# Shaping a nanobody against a HicA family toxin

Our target is an addiction module toxin of the HicA family, from Micromonosporaceae.

Target sequence: MRRTDLIKKIHHAAVRAGTTFVLVREGGSHSIFRCGGQCIVVPRHREISEMTARGIMRDLDAVLGKDWWK

Starting nanobody, numbered sequentially along the chain: EVQLVESGGGLVQPGRSLTLSCAASGFISETEMVGWYRQAPGKQRELVAAIQSGATFYADSVKGRFTISRDNAKNSIYLQMNSLRPEDTALYYCARLEFTGDDIRLVWGQGTQVTVSS

Predicted complex (target, then binder):
Amino acid sequence: MRRTDLIKKIHHAAVRAGTTFVLVREGGSHSIFRCGGQCIVVPRHREISEMTARGIMRDLDAVLGKDWWK
Amino acid sequence: EVQLVESGGGLVQPGRSLTLSCAASGFISETEMVGWYRQAPGKQRELVAAIQSGATFYADSVKGRFTISRDNAKNSIYLQMNSLRPEDTALYYCARLEFTGDDIRLVWGQGTQVTVSS
Repeated sequence: MRRTDLIKKIHHAAVRAGTTFVLVREGGSHSIFRCGGQCIVVPRHREISEMTARGIMRDLDAVLGKDWWK
Repeated sequence: EVQLVESGGGLVQPGRSLTLSCAASGFISETEMVGWYRQAPGKQRELVAAIQSGATFYADSVKGRFTISRDNAKNSIYLQMNSLRPEDTALYYCARLEFTGDDIRLVWGQGTQVTVSS
């Protein structure tokens, strides 16, 4: 999936959940975000593999709700 | 074009307080992430505090000492810094996370220097 689509998806879900979604810092190959206290690492490629994207979305189930990403 | 202008930095002794201000030249939606980053000499620019839809984030190193607030009527974001330490010495930037069609970027101000020294 596209990196921007994944990040927008998380952003909109964080707004709905009433929590923050913040960019902590940019690394060389990854961006470091926090969503409601959960640290997530997003690759800086335009396309993110479906396995990586699904892993990131699953990591956020506790913060954003089970199957929040649909 | 929305511009961000930081102010309020200075040289202060340890244990003292400062308030940083960030004036935006236009409207920033309350659902946008806005916050303060800092960059100490030789280190990466890192998030210090952020506010988004009334929810706040603080880096562990500043929790209990710093408070972020937002005044929508003035298009302004503030950082109250109490109990300042030498380790807080850095160039402080106001920033917002902007979403464009195919890109996501931080939009920065010019920075304001905070120096905490005896």

Every structure and binding outcome here is computed, and none has been measured in the laboratory.

## CDR1 and the target's strand

We begin with T31E+M33R. In the binder's CDR1, T31 rests against target V15, on a helix, and M33 against target V22, on a strand. The variant shows sharply reduced predicted binding, and no reliable complex emerges. Burying charges against valines is probably costly. The starting design remains our parent sequence, the one we build on.

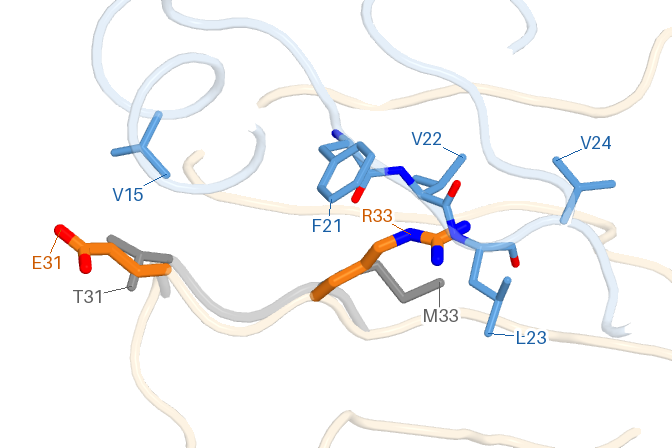
T31E+M33R overlaid on the parent's pose near target V15 and V22, with old side chains gray, new ones orange and target residues blue. Each close-up shows one of several predicted models, with close polar atoms joined by dashes; a bond that most other predictions lack is treated as absent in the text.

M33I+F99Q changes that same methionine along with CDR3's F99, which lies against target I7, K8 and H11. This form is predicted to grip far less tightly, and has no dependable placement. Branching at 33 or polarity at 99 could be responsible, and we keep neither.

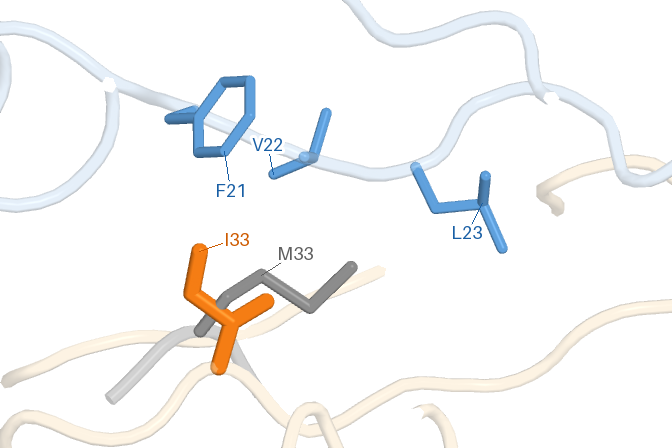
M33I beside target F21, V22 and L23.

## CDR2 and CDR3, across strand and helix

Now take F57Y+F99I. CDR2's F57 contacts target V22 and R34, while F99 sits on the helix. The predicted affinity exceeds that of the parent sequence, so both mutations carry forward. Y57 keeps the same partners, and I99 meets target K8 and H11. A compact hydrophobic residue may suit the helix, but these contacts do not really explain the gain.

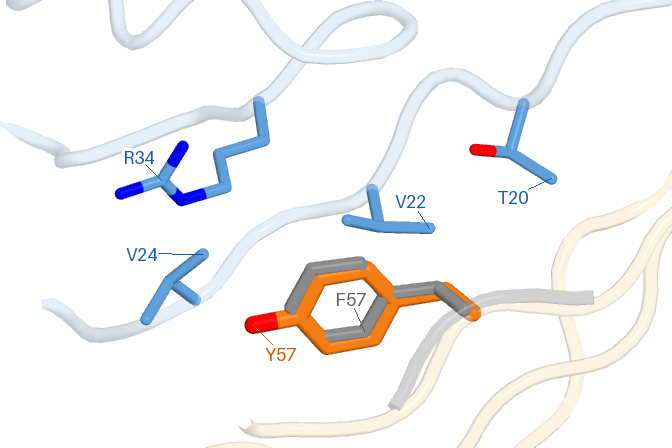
F57Y beside target V22 and R34.

In S53W+I104S, we replace a CDR2 serine that grazes target V15 and a CDR3 isoleucine lying on target T4 and I7. Predicted binding is severely impaired, with no trustworthy pose, and we discard the pair. Tryptophan may crowd the edge of the site, or serine may leave target I7 uncovered.

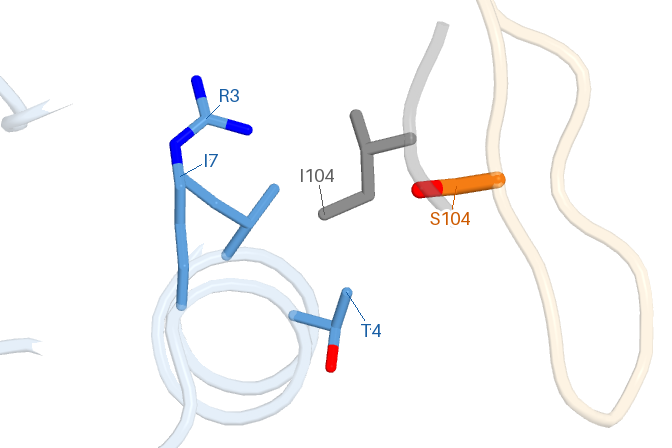
I104S overlaid on the parent's pose near target R3, T4 and I7.

Next comes T31H+A50Y+Q52W. T31 touches target V15, and A50 just reaches target V22. Q52 leans on target T20 and hydrogen bonds to target H11 and the F21 backbone. The variant shows greatly reduced predicted binding and no convincing complex. The rings may not fit, and tryptophan is unlikely to reproduce glutamine's hydrogen bonds. The parent sequence stands.

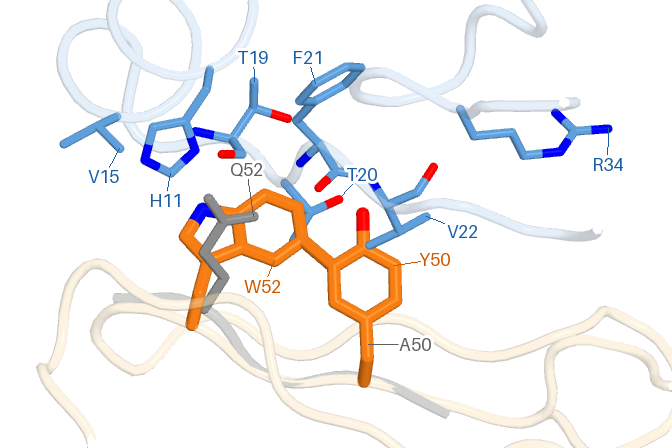
A50Y+Q52W overlaid on the parent's pose near target H11, T20, F21 and V22.

Y57F+G101N removes the hydroxyl from the ring against target V22 and R34, and replaces a CDR3 glycine that brushes target R2, T4 and K8. This form is predicted to grip about as tightly, so the parent sequence stays. F57 keeps the ring's contacts, while N101 makes a backbone hydrogen bond to target T4 and a hydrogen bond to K8. Those bonds may merely repay the cost of displacing water.

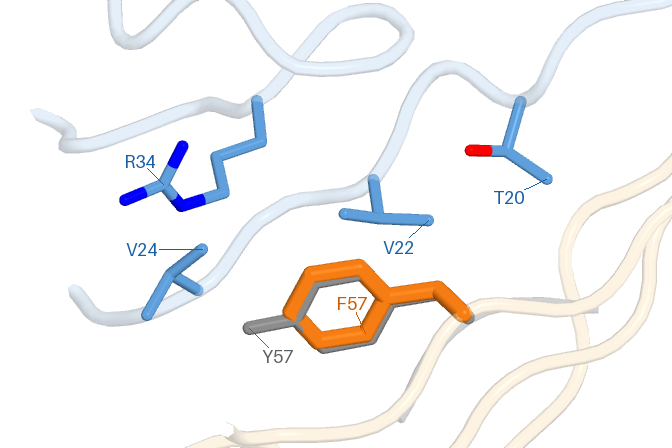
Y57F beside target V22 and R34.

Consider D103N+L106D, both in CDR3. D103 only skims target T4, whereas L106 sits against target L23. The computed affinity falls far below the parent sequence's, without a credible pose, and we drop both. I suspect the aspartate, a poor partner for leucine, although the pair cannot establish that.

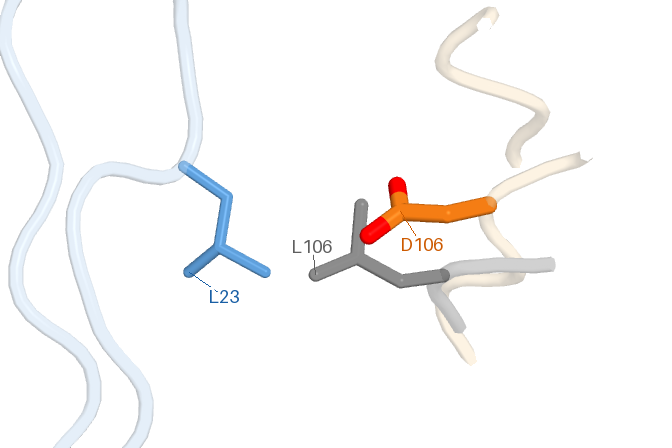
L106D beside target L23.

T31I+Q52S+L106E alters the contact with target V15, the glutamine bonded to target H11 and F21, and the leucine on target L23. Predicted binding is impaired, and the parent sequence stays. I31 keeps target V15 and adds a backbone hydrogen bond to H11, but S52 has no lasting partner. E106 reaches target L23 and the similarly charged E26. Despite some new packing elsewhere, binder L47 loses its backbone bond to target V24, and Y57 leaves target V22. Lost bonds and repulsion plausibly share the blame.

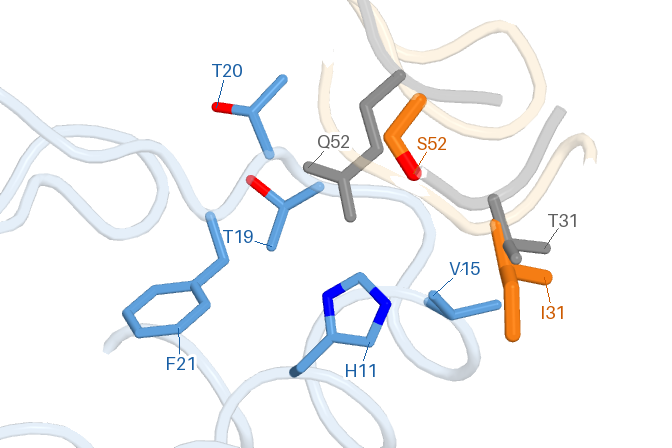
T31I+Q52S near target H11, V15, T20 and F21.

## The turns of CDR2 and CDR3

A55G+G101D changes two marginal contacts: A55 brushes target G18 and T20, and G101 brushes target R2, T4 and K8. The variant shows greatly improved predicted binding and becomes the parent sequence. D101 makes a backbone hydrogen bond to target T4 and a salt bridge with K8. G55 only grazes target T20, and binder T31 gains a backbone bond to target H11. An acid probably suits this positively charged neighbourhood, though glycine could also help by relaxing CDR2.

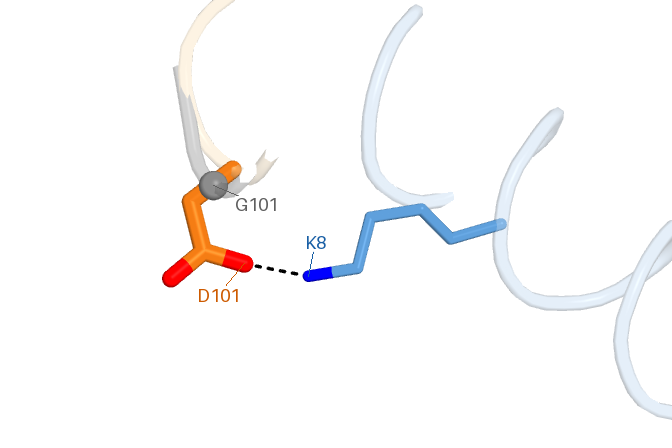
G101D beside target K8.

From there we try G54Y+L97Q+D101Y. G54 skims target G18, T19 and T20, L97 rests on target L23, and D101 holds target T4 and K8. This form is predicted to grip much more weakly, with no reliable placement, so we set it aside. Crowded turns, a missing charge and a polar residue facing leucine could each contribute.

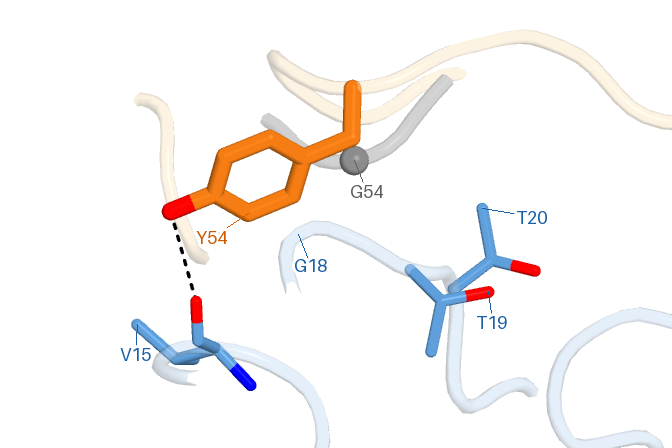
G54Y near target G18, T19 and T20.

## Packing along the helix and strand

D103Q+I104W replaces the aspartate grazing target T4 and the isoleucine on target T4 and I7. The predicted affinity trails far behind that of the parent sequence, which we keep. Q103 stays peripheral, while W104 spreads across target R3, T4, I7 and F33. Meanwhile, binder L97 leaves target L23, and D101 trades its salt bridge with target K8 for a backbone bond. The large ring seems to win contacts by displacing its own loop.

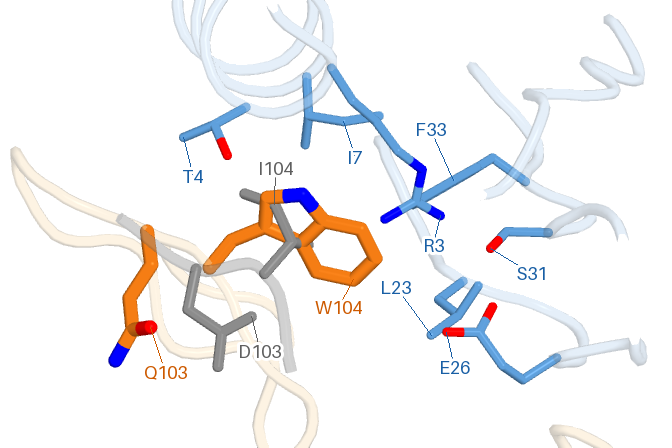
D103Q+I104W near target R3, T4, I7 and F33.

Now M33W+Q52H+I99D. Here M33 touches target V22, Q52 holds target T20 and the F21 backbone, and I99 lies on target K8 and H11. Modelled binding is badly impaired, and nothing carries forward. W33 packs against target F21 and V22 and bonds to the F21 backbone. D99 forms a salt bridge with target K8 and a hydrogen bond to H12. Yet H52 hardly reaches the target, and binder T31, Y57 and L97 each lose a contact. Apparently the new bonds cannot compensate for a disturbed fit.

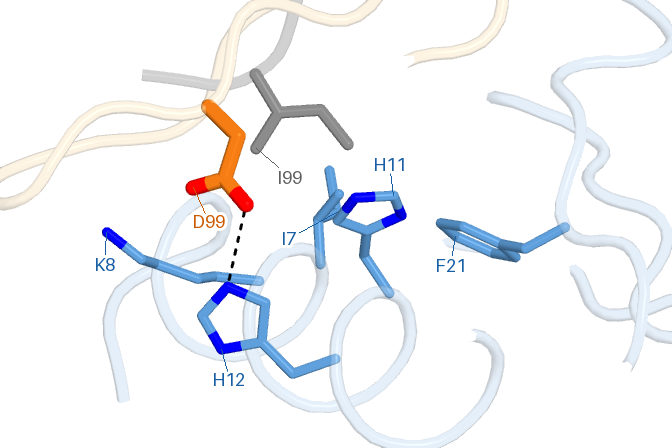
I99D near target K8, H11 and H12.

M33Q+G54R changes the methionine on target V22 and the glycine skimming the target's G18 to T20 loop. The variant shows reduced predicted binding, so the parent sequence holds. Q33 keeps target V22 and adds a hydrogen bond to the L23 backbone. R54 merely brushes target G18, and binder T31 loses its backbone bond to target H11. Perhaps the turn needs glycine's flexibility.

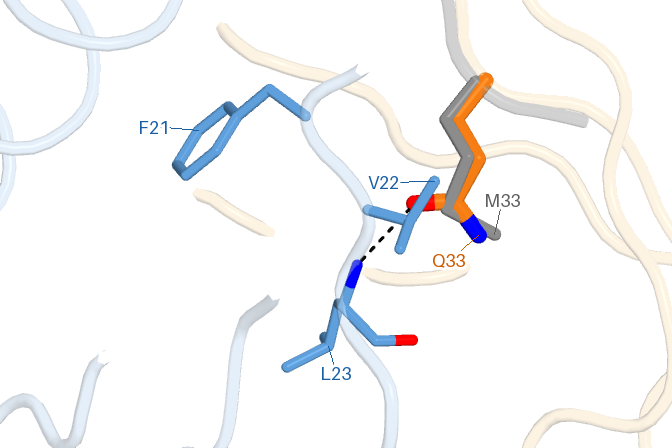
M33Q beside target F21, V22 and L23.

D101E+D103T lengthens the acid that holds target T4 and K8, and replaces the one grazing T4. This form is expected to grip about as tightly, and we retain the parent sequence. E101 makes a backbone hydrogen bond to target K8, while T103 has no persistent contact. So the salt bridge itself looks dispensable, and a nearby negative charge may be enough.

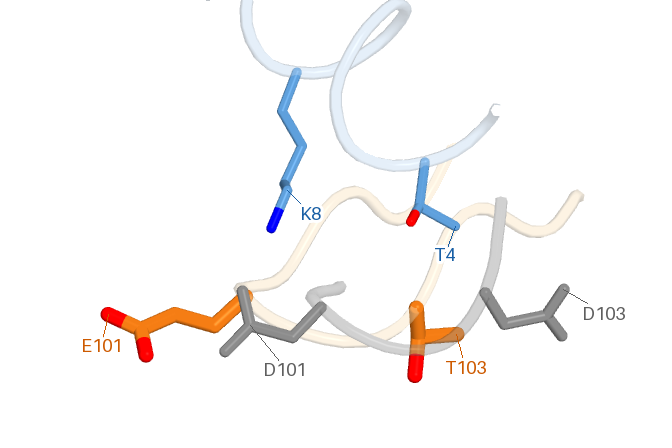
D101E+D103T near target T4 and K8.

In M33Q+E98R+I104V, we change the methionine on target V22, a CDR3 glutamate with no steady partner, and the isoleucine on target T4 and I7. The predicted affinity surpasses the parent sequence's, and we adopt all three. Q33 again touches target V22 and bonds to the L23 backbone, R98 stays unengaged, and V104 keeps isoleucine's partners. Binder I99 now reaches target I7, perhaps because valine leaves room. Since M33Q also appears in a losing variant, we cannot simply credit its bond.

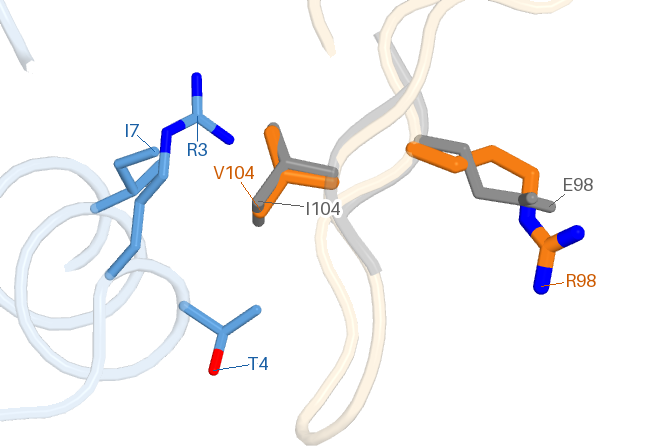
E98R+I104V, with target R3, T4 and I7.

G55H+V104Y replaces the glycine grazing target T20 and the valine on target T4 and I7. Predicted binding is strongly impaired, and we keep neither mutation. H55 touches target G18 and bonds to its backbone, and Y104 meets target I7 and F33. However, binder T31 loses its bond to target H11, I99 leaves target I7, and D102 loses its salt bridge with target R2. As with tryptophan, a ring at 104 may push its neighbours out of place.

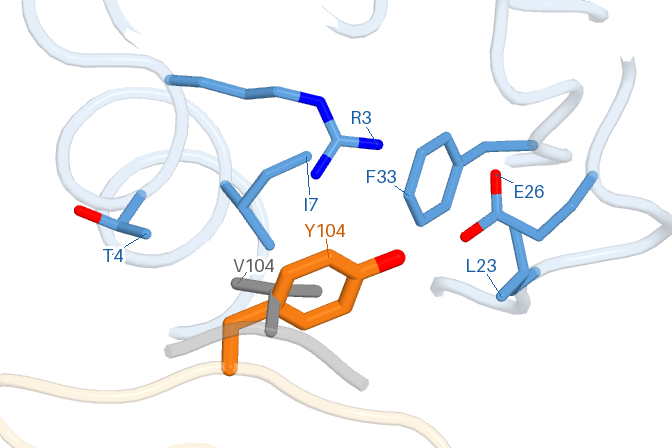
V104Y near target T4, I7 and F33.

## The whole interface

Our best design carries M33Q+A55G+F57Y+E98R+F99I+G101D+I104V, and is predicted to bind far better than the starting nanobody.

Its sequence: EVQLVESGGGLVQPGRSLTLSCAASGFISETEQVGWYRQAPGKQRELVAAIQSGGTYYADSVKGRFTISRDNAKNSIYLQMNSLRPEDTALYYCARLRITDDDVRLVWGQGTQVTVSS

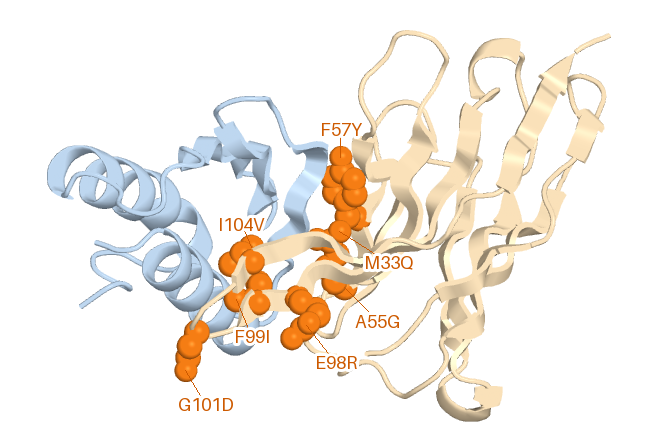
The final complex, with the target pale blue, the binder pale orange and side chains that differ from the start as orange spheres.

So what does this target want? Because mutations always come in groups here, each residue's role is an inference. Along the strand, the predictions favor hydrophobic cover combined with hydrogen bonds to the target's backbone. Binder L47 and an aromatic residue at 57 cover target V22, while L97 and L106 cover target L23. Binder Q52 bonds to target F21, Q33 and framework Y37 to target L23, and framework L47 to target V24, although those framework positions go untested.

Along the helix, they favor a small residue such as threonine at binder 31, against target V15, and compact aliphatic residues at 99 and 104, around target I7. They also favor an acid at 101, either aspartate or glutamate, near target K8, while the unmutated D102 pairs with target R2.

The predictions disfavor variants that put rings at binder 52 or 104, bulk at 54, polar residues at 97 or 99, or acids at 106. Above all, they favor side chains that fit without costing their neighbours the contacts they already have.